Target, YdhG-like domain-containing protein from unclassified Pedobacter: MKPVEAYISQFNEPARSMLNEIRSIFFELFPDIEERISYNMPSYRNEKYTLYFAGYKNHIGFYPIGRGIELEDELSDYRAKNAKDTLHFPYNNPLPTELIKKIIMLHLTS

Starting nanobody, numbered sequentially along the chain: DVQLQASGGGSVQAGGSLRLSCVASQNISRISIMGWYRQVPGSQRERVALIYKTVTFYAGSVEGRFTISRDNAKNSIYLQMNNLKPEDSAVYYCRAFRRKSYWGQGTQVTVSS

This is the structural model for those sequences.
């Protein structure tokens, strides 16, 4: 079992399915991307940039997504109020899958 | 490793059109994301357009005027540039994303007012 699979397996639904969906997007867009556990959470990196996500009590955290990305109007509802460069995806809402694809693509192709 | 060769640049009057081409040395059907970037001297390269399968992304400054397309049979991507403006003048580069980025050599686009 890969480390990220083991990490995700510790969560109950709907978190487990949502975390797996985000993971699958990374490999769909970047089949050769480096996947590892870093800072006790899934991480995905290329030569310049790294993205992380993690499951929390009520949401998935996703970071770092700085201000000024071309998607800011779409991101405003997901910006964490008290954490820098952090997006929250609450478990009680549908995962915005198409937006997440755009975020990953734009961040890792900067 | 992927080698990319960009072409199709030139000089054009404002309002004109150009079509850029980028040919890859390898089968691009196995490359998920490709794109066009541009650079003005003294600035960083900026993302102009990306293509992933049939999904496309454009910089706001070019949306509605530029179209990226992909032809896997010809191992090529294209950038159709319509209604060109002087601020579109730059060196244009194609880019492919695998384990790392691969860049084509640039092709100059010059738009006169």
């Amino acid at each position: 079992m890969k480390p990220v699979e083991a990490y995700i397996s510790q969560f109950n639904e709907p978190a487990r399915s949502m975390l797996n969906e985000i993971r699958s997007i990374f490999f769909e867009l970047f089949p050769d991307i480096e996947e590892r556990i870093s800072y006790n959470m899934p991480s995905y990196r290329n030569e310049k940039y790294t993205l992380y996500f993690a499951g929390y009590k009520n949401h998935i955290g996703f970071y770092p997504i700085g201000r000024g990305i071309e998607l800011e109007d779409e991101l405003s509802d997901y910006r964490a109020k008290n954490a820098k460069d952090t997006l929250h995806f609450p478990y009680n809402n549908p995962l915005p899958t198409e937006l997440i694809k755009k975020i990953i693509m734009l961040h890792l192709t900067s | 490793d992927v080698q990319l060769q960009a072409s199709g640049g030139g000089s054009v009057q404002a309002g004109g059109s150009l079509r850029l081409s980028c040919v890859a040395s390898q089968n691009i059907s196995r490359i998920s994301i490709m794109g066009w970037y541009r650079q003005v001297p003294g600035s960083q390269r900026e993302r102009v357009a990306l293509i992933y399968k049939t999904v496309t992304f454009y910089a706001g400054s070019v949306e509605g005027r530029f179209t990226i397309s992909r032809d896997n049979a010809k191992n090529s991507i294209y950038l159709q540039m319509n209604n060109l403006k002087p601020e579109d003048s730059a060196v244009y580069y194609c880019r492919a994303f695998r384990r790392k980025s691969y860049w084509g050599q640039g092709t100059q686009v010059t738009v006169s007012s």

All structures and effects on binding here were computed, not measured.

## Variant 1: L50M

L50M, in the binder's CDR2, lowered predicted affinity. Methionine lay against the target's M105 and T109 just as leucine had, but binder R47 lost its hydrogen bonds to T109 and binder R98 its salt bridge to target D32. The longer side chain may have shifted the fit.

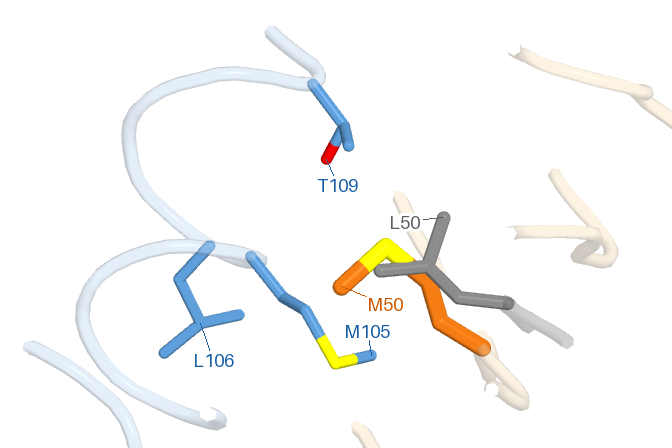
L50M near target M105, L106 and T109, with the old side chain gray, the new one orange and target residues blue. Each close-up shows one of several predicted models, with close polar atoms joined by dashes; the discussion ignores those that don't recur across predictions.

## Variant 2: S32K, I33Y, K53N, F57E

S32K and I33Y in CDR1, with K53N and F57E in CDR2, were strongly disfavored by the calculation. No reliable binding arrangement emerged. The original S32, I33 and F57 had covered a largely nonpolar target surface including L29, F30 and M105, which may have suited the added charge and bulk poorly.

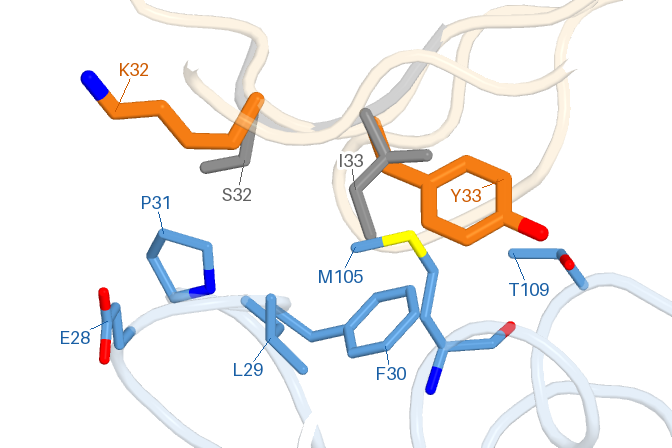
I33Y and S32K, overlaid on the earlier design's pose, near target L29, F30 and M105.

## Variant 3: L50G

Predicted affinity was lower with L50G. Glycine gave up leucine's contacts with target M105 and T109, probably leaving a gap. Binder I33 now reached T109, but the salt bridge from binder R98 disappeared again.

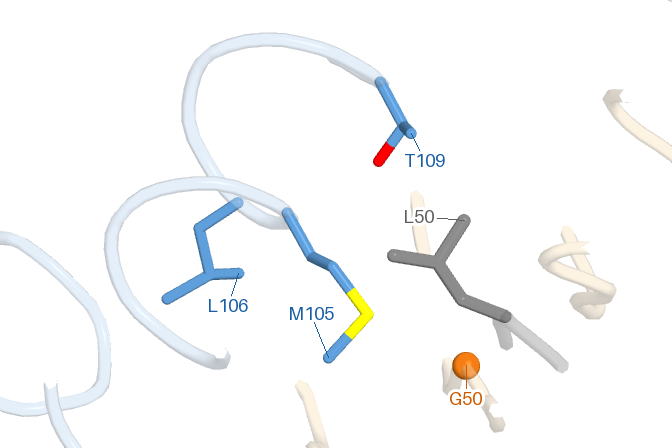
L50G near target M105, L106 and T109.

## Variant 4: Y52R, F57L

Y52R and F57L, both in CDR2, gave much lower predicted affinity. Tyrosine had hydrogen-bonded to target E28 while covering L29 and M105. Arginine bonded to the E28 backbone and kept L29, but left M105. Leucine at 57 stayed against target K102 and traded M105 for L106. The paired edits left the cause uncertain.

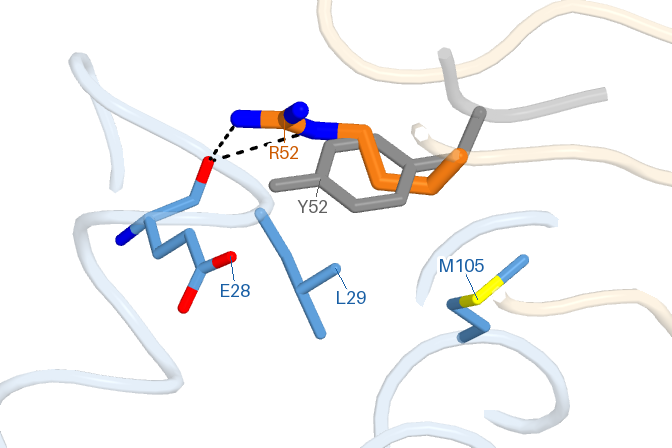
Y52R near target E28, L29 and M105.

## Variant 5: Y52F, F57W

Y52F with F57W left predicted affinity about unchanged. Phenylalanine still rested on target E28 and L29, without the hydrogen bond or the M105 contact. Tryptophan moved from target K102 and M105 to E70 and L106. The tyrosine hydroxyl seemed dispensable, unless tryptophan compensated for its loss.

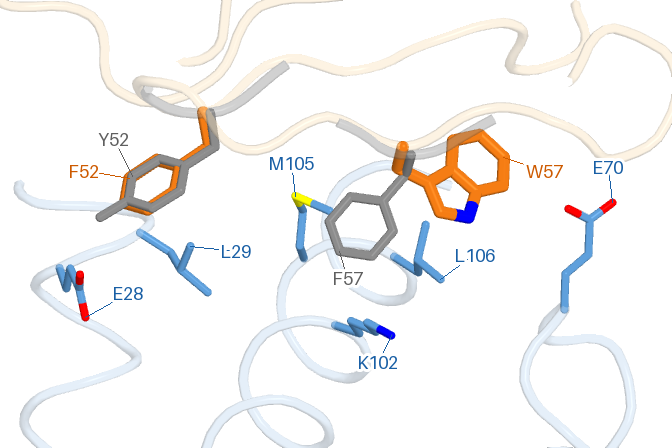
Y52F and F57W near target E28, L29, E70 and L106.

## Variant 6: R30S, S32P

R30S and S32P, in CDR1, were favored by the calculation, and this variant became the best design so far. Neither residue at 30 held a lasting contact with the target. Proline kept serine's contact with target L29 and added P31. Its nonpolar ring plausibly suited that surface and stiffened the loop, although neither edit was tested alone.

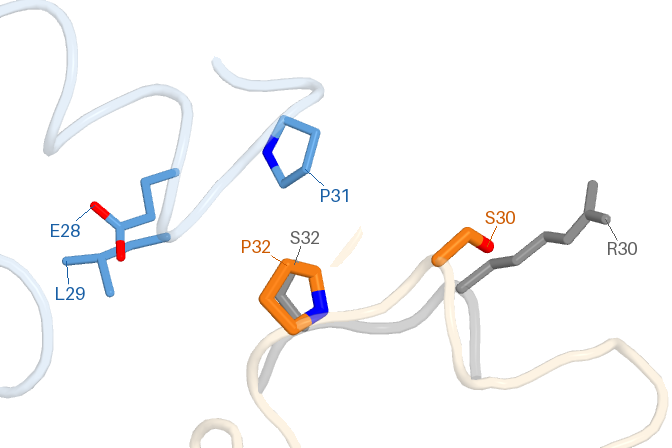
S32P and R30S near target E28, L29 and P31.

## Variant 7: I33N

With I33N in CDR1, predicted affinity fell sharply. Isoleucine had nestled among target L29, F30 and M105, whereas asparagine retained only F30. An amide is costly to bury without hydrogen-bond partners, and this hydrophobic patch probably offered none.

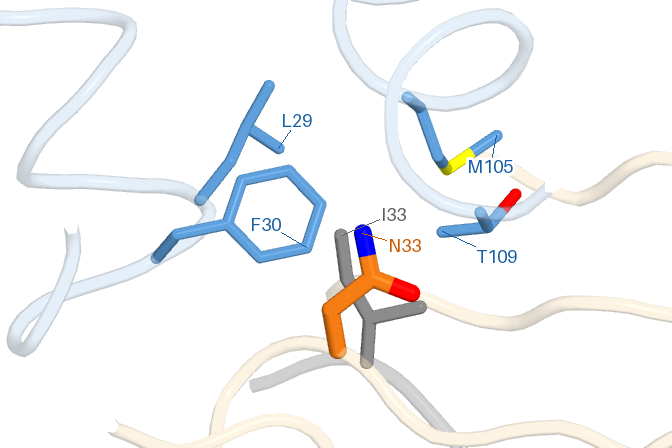
I33N near target L29, F30 and M105.

## Variant 8: F97E

The calculation strongly disfavored F97E, in CDR3. In the best design so far, the ring lay against target F30 and T109; glutamate only grazed T109 and S110. Binder Y37, R47 and R95 also lost hydrogen bonds to T109, suggesting that the ring helped hold the end of the target's last helix in place.

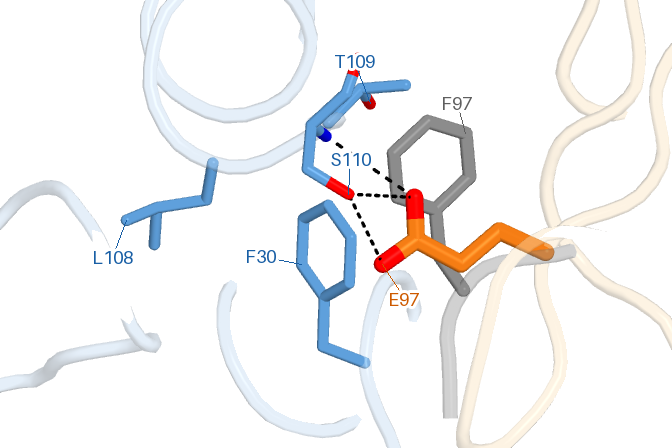
F97E near target F30, T109 and S110.

## Variant 9: P32V, R98E

P32V in CDR1 and R98E in CDR3 lowered predicted affinity. Valine preserved the contacts with target L29 and P31, while glutamate replaced a salt bridge to target D32 with a glancing approach between like charges. Repulsion was a plausible cause, as was the loss of proline's rigidity.

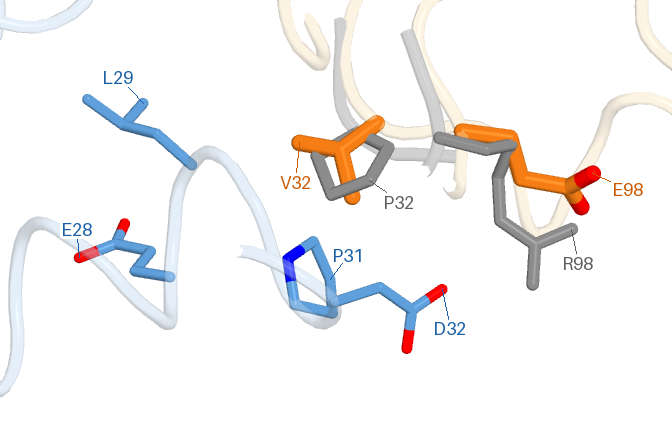
P32V and R98E near target L29, P31 and D32.

## Variant 10: Y52L

Y52L gave far lower predicted affinity. Leucine touched target L29 and M105 but lost both the hydrogen bond and the close contact with E28. Since the phenylalanine variant had been tolerated, a flat aromatic ring spanning E28 and L29 seemed to matter more than hydrophobicity alone.

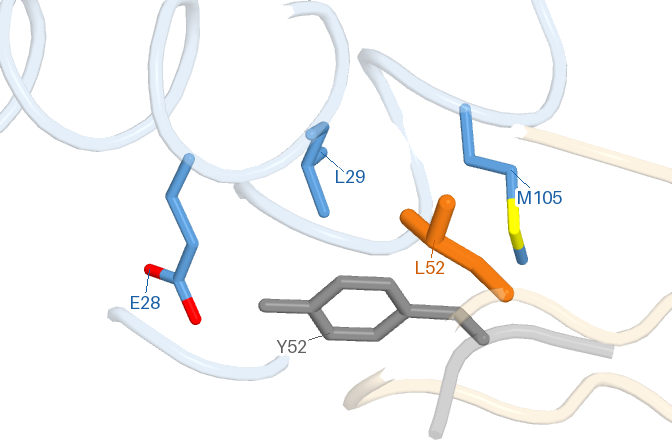
Y52L near target E28, L29 and M105.

## Variant 11: I33V, F57L, R98G, K100R

I33V, F57L, R98G and K100R, spread over all three CDRs, raised predicted affinity and were carried forward. Valine kept target L29, F30 and M105. F57 had by then settled against target E70 and L106, whereas leucine lay along the helix at K102, M105 and L106. Glycine surrendered the salt bridge to target D32, which binder R99 now touched, and position 100 lost a faint contact with target E47. No single edit could be credited, but the salt bridge was evidently expendable here.

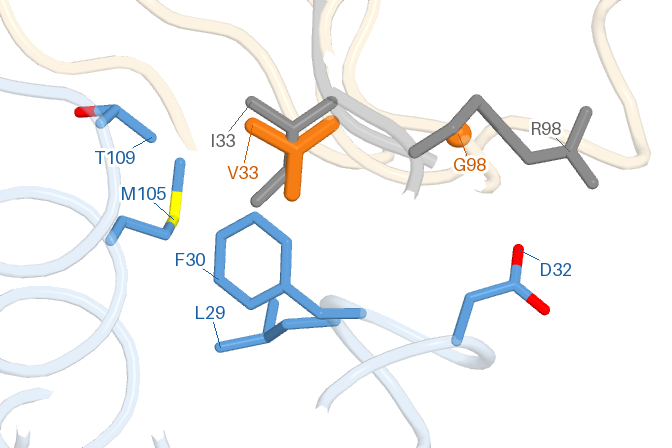
I33V and R98G near target L29, F30, D32 and M105.

## Variant 12: L50E, Y58R, R95N, F97L

L50E and Y58R in CDR2, with R95N and F97L in CDR3, were heavily disfavored by the calculation, which could not place the binder with confidence. Y58 had only brushed target E70, but L50, R95 and F97 had all converged on T109. Putting a charge at 50 while shrinking the other two may have dismantled that cluster.

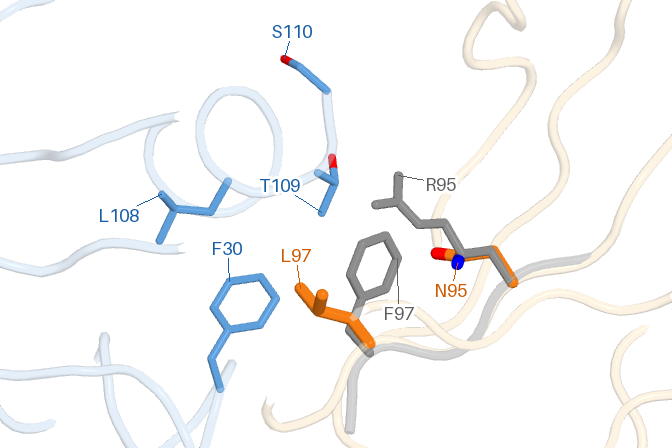
F97L and R95N, overlaid on the earlier design's pose, near target F30, T109 and S110.

## Variant 13: P32F, I51W, F97Q, G98R

Predicted affinity was much lower with P32F, I51W, F97Q and G98R, and the modelled pose was uncertain. Binder I51, in CDR2, and G98 had hardly met the target. Likely liabilities were the added bulk at 32 and 51 and a polar glutamine where a ring had covered target F30 and T109.

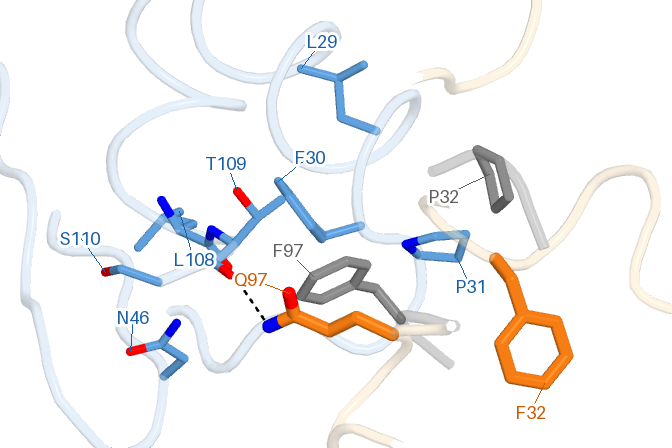
F97Q and P32F near target L29, F30, P31 and T109.

## Variant 14: V55M

V55M, in CDR2, gave higher predicted affinity and became the best design so far. Valine had touched target K102, and methionine extended to K101 as well, probably lying along the lysines' nonpolar stems. Framework R47 of the binder also gained a salt bridge to target E70.

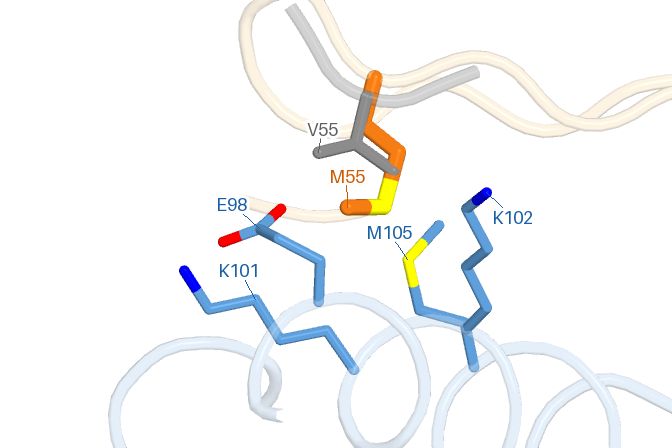
V55M near target E98, K101, K102 and M105.

## Variant 15: L57E, R95L, F97S, R99N

The calculation strongly disfavored L57E in CDR2 combined with R95L, F97S and R99N in CDR3. Glutamate left target K102 and M105 and sat close to the like-charged E70. L95 lost the hydrogen bond to target T109's backbone, S97 lost F30, and N99 lost a backbone hydrogen bond to D32. A new salt bridge between binder K53 and target E28 did not make up the difference.

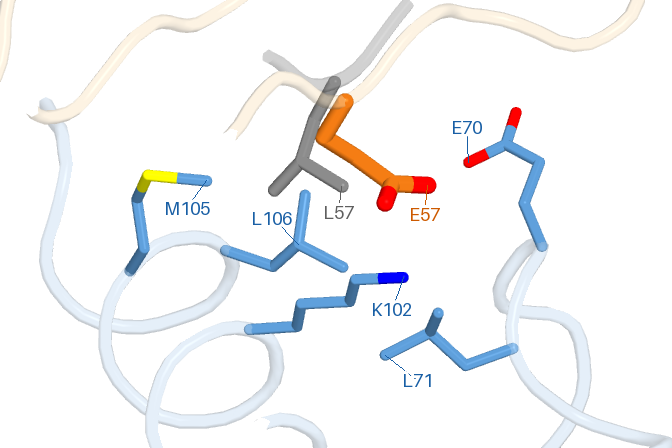
L57E near target E70, K102, M105 and L106.

## Variant 16: P32V, L50Y, K53Y, G98K

P32V, L50Y, K53Y and G98K reduced predicted affinity greatly, leaving no trustworthy pose. Binder K53 and G98 had been peripheral, and valine at 32 had kept its contacts before. Tyrosine may have crowded leucine's place against target M105 and T109, though this variant could not isolate that.

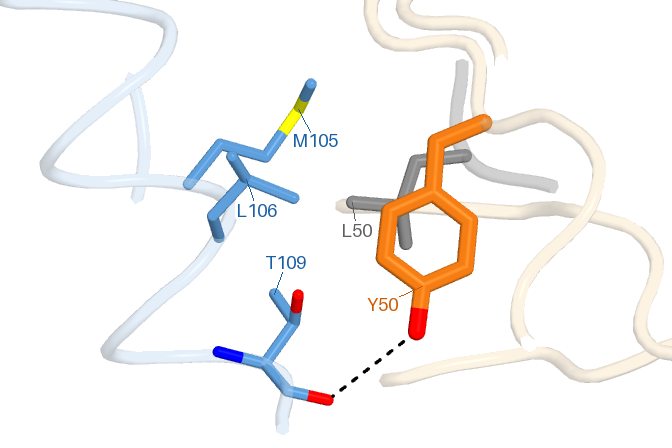
L50Y near target M105, L106 and T109.

## Variant 17: Y52K, A59R

Y52K and A59R, in CDR2, gave much lower predicted affinity. Lysine formed a salt bridge with target E28 and kept L29 but lost M105, while arginine, like alanine, only skimmed E70. Binder R47 lost its salt bridge to E70, and binder M55 left K102. Charge pairing apparently could not replace the aromatic ring.

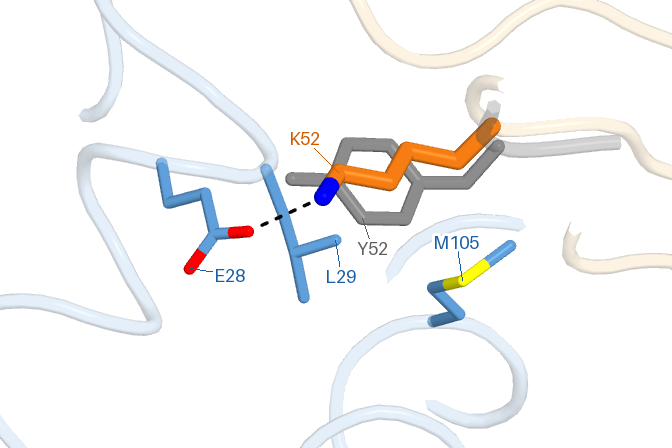
Y52K near target E28, L29 and M105.

## What the predictions favor

The overall best was variant 14, carrying R30S, S32P, I33V, V55M, F57L, R98G and K100R, with a confidently modelled interface and far higher predicted affinity than the start.

Final sequence: DVQLQASGGGSVQAGGSLRLSCVASQNISSIPVMGWYRQVPGSQRERVALIYKTMTLYAGSVEGRFTISRDNAKNSIYLQMNNLKPEDSAVYYCRAFGRRSYWGQGTQVTVSS

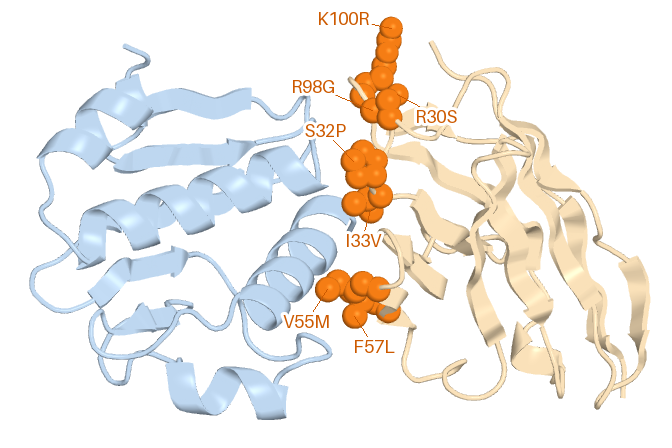
The final complex, with the target pale blue, the binder pale orange and side chains that differ from the start as orange spheres.

The predictions favor nonpolar cover over target L29, F30 and M105 and the adjoining helix. On the binder, that means valine or isoleucine at 33, leucine at 50, and aromatic rings at 52 and 97. Methionine at 55 extends the contact to target K101. Proline at 32 and leucine at 57 also fit, though both arrived with other edits. Binder Y37, R47 and R95 supply hydrogen bonds around target T109 and are probably worth keeping.

The calculations argue against polar side chains at 33 or 97, a nonaromatic residue at 52, and moving away from leucine at 50. Acidic residues at 57 or 98, near target E70 and D32, also look unwise, though they were tested only in combinations. New salt bridges to target E28 did not rescue variants that had lost nonpolar contacts.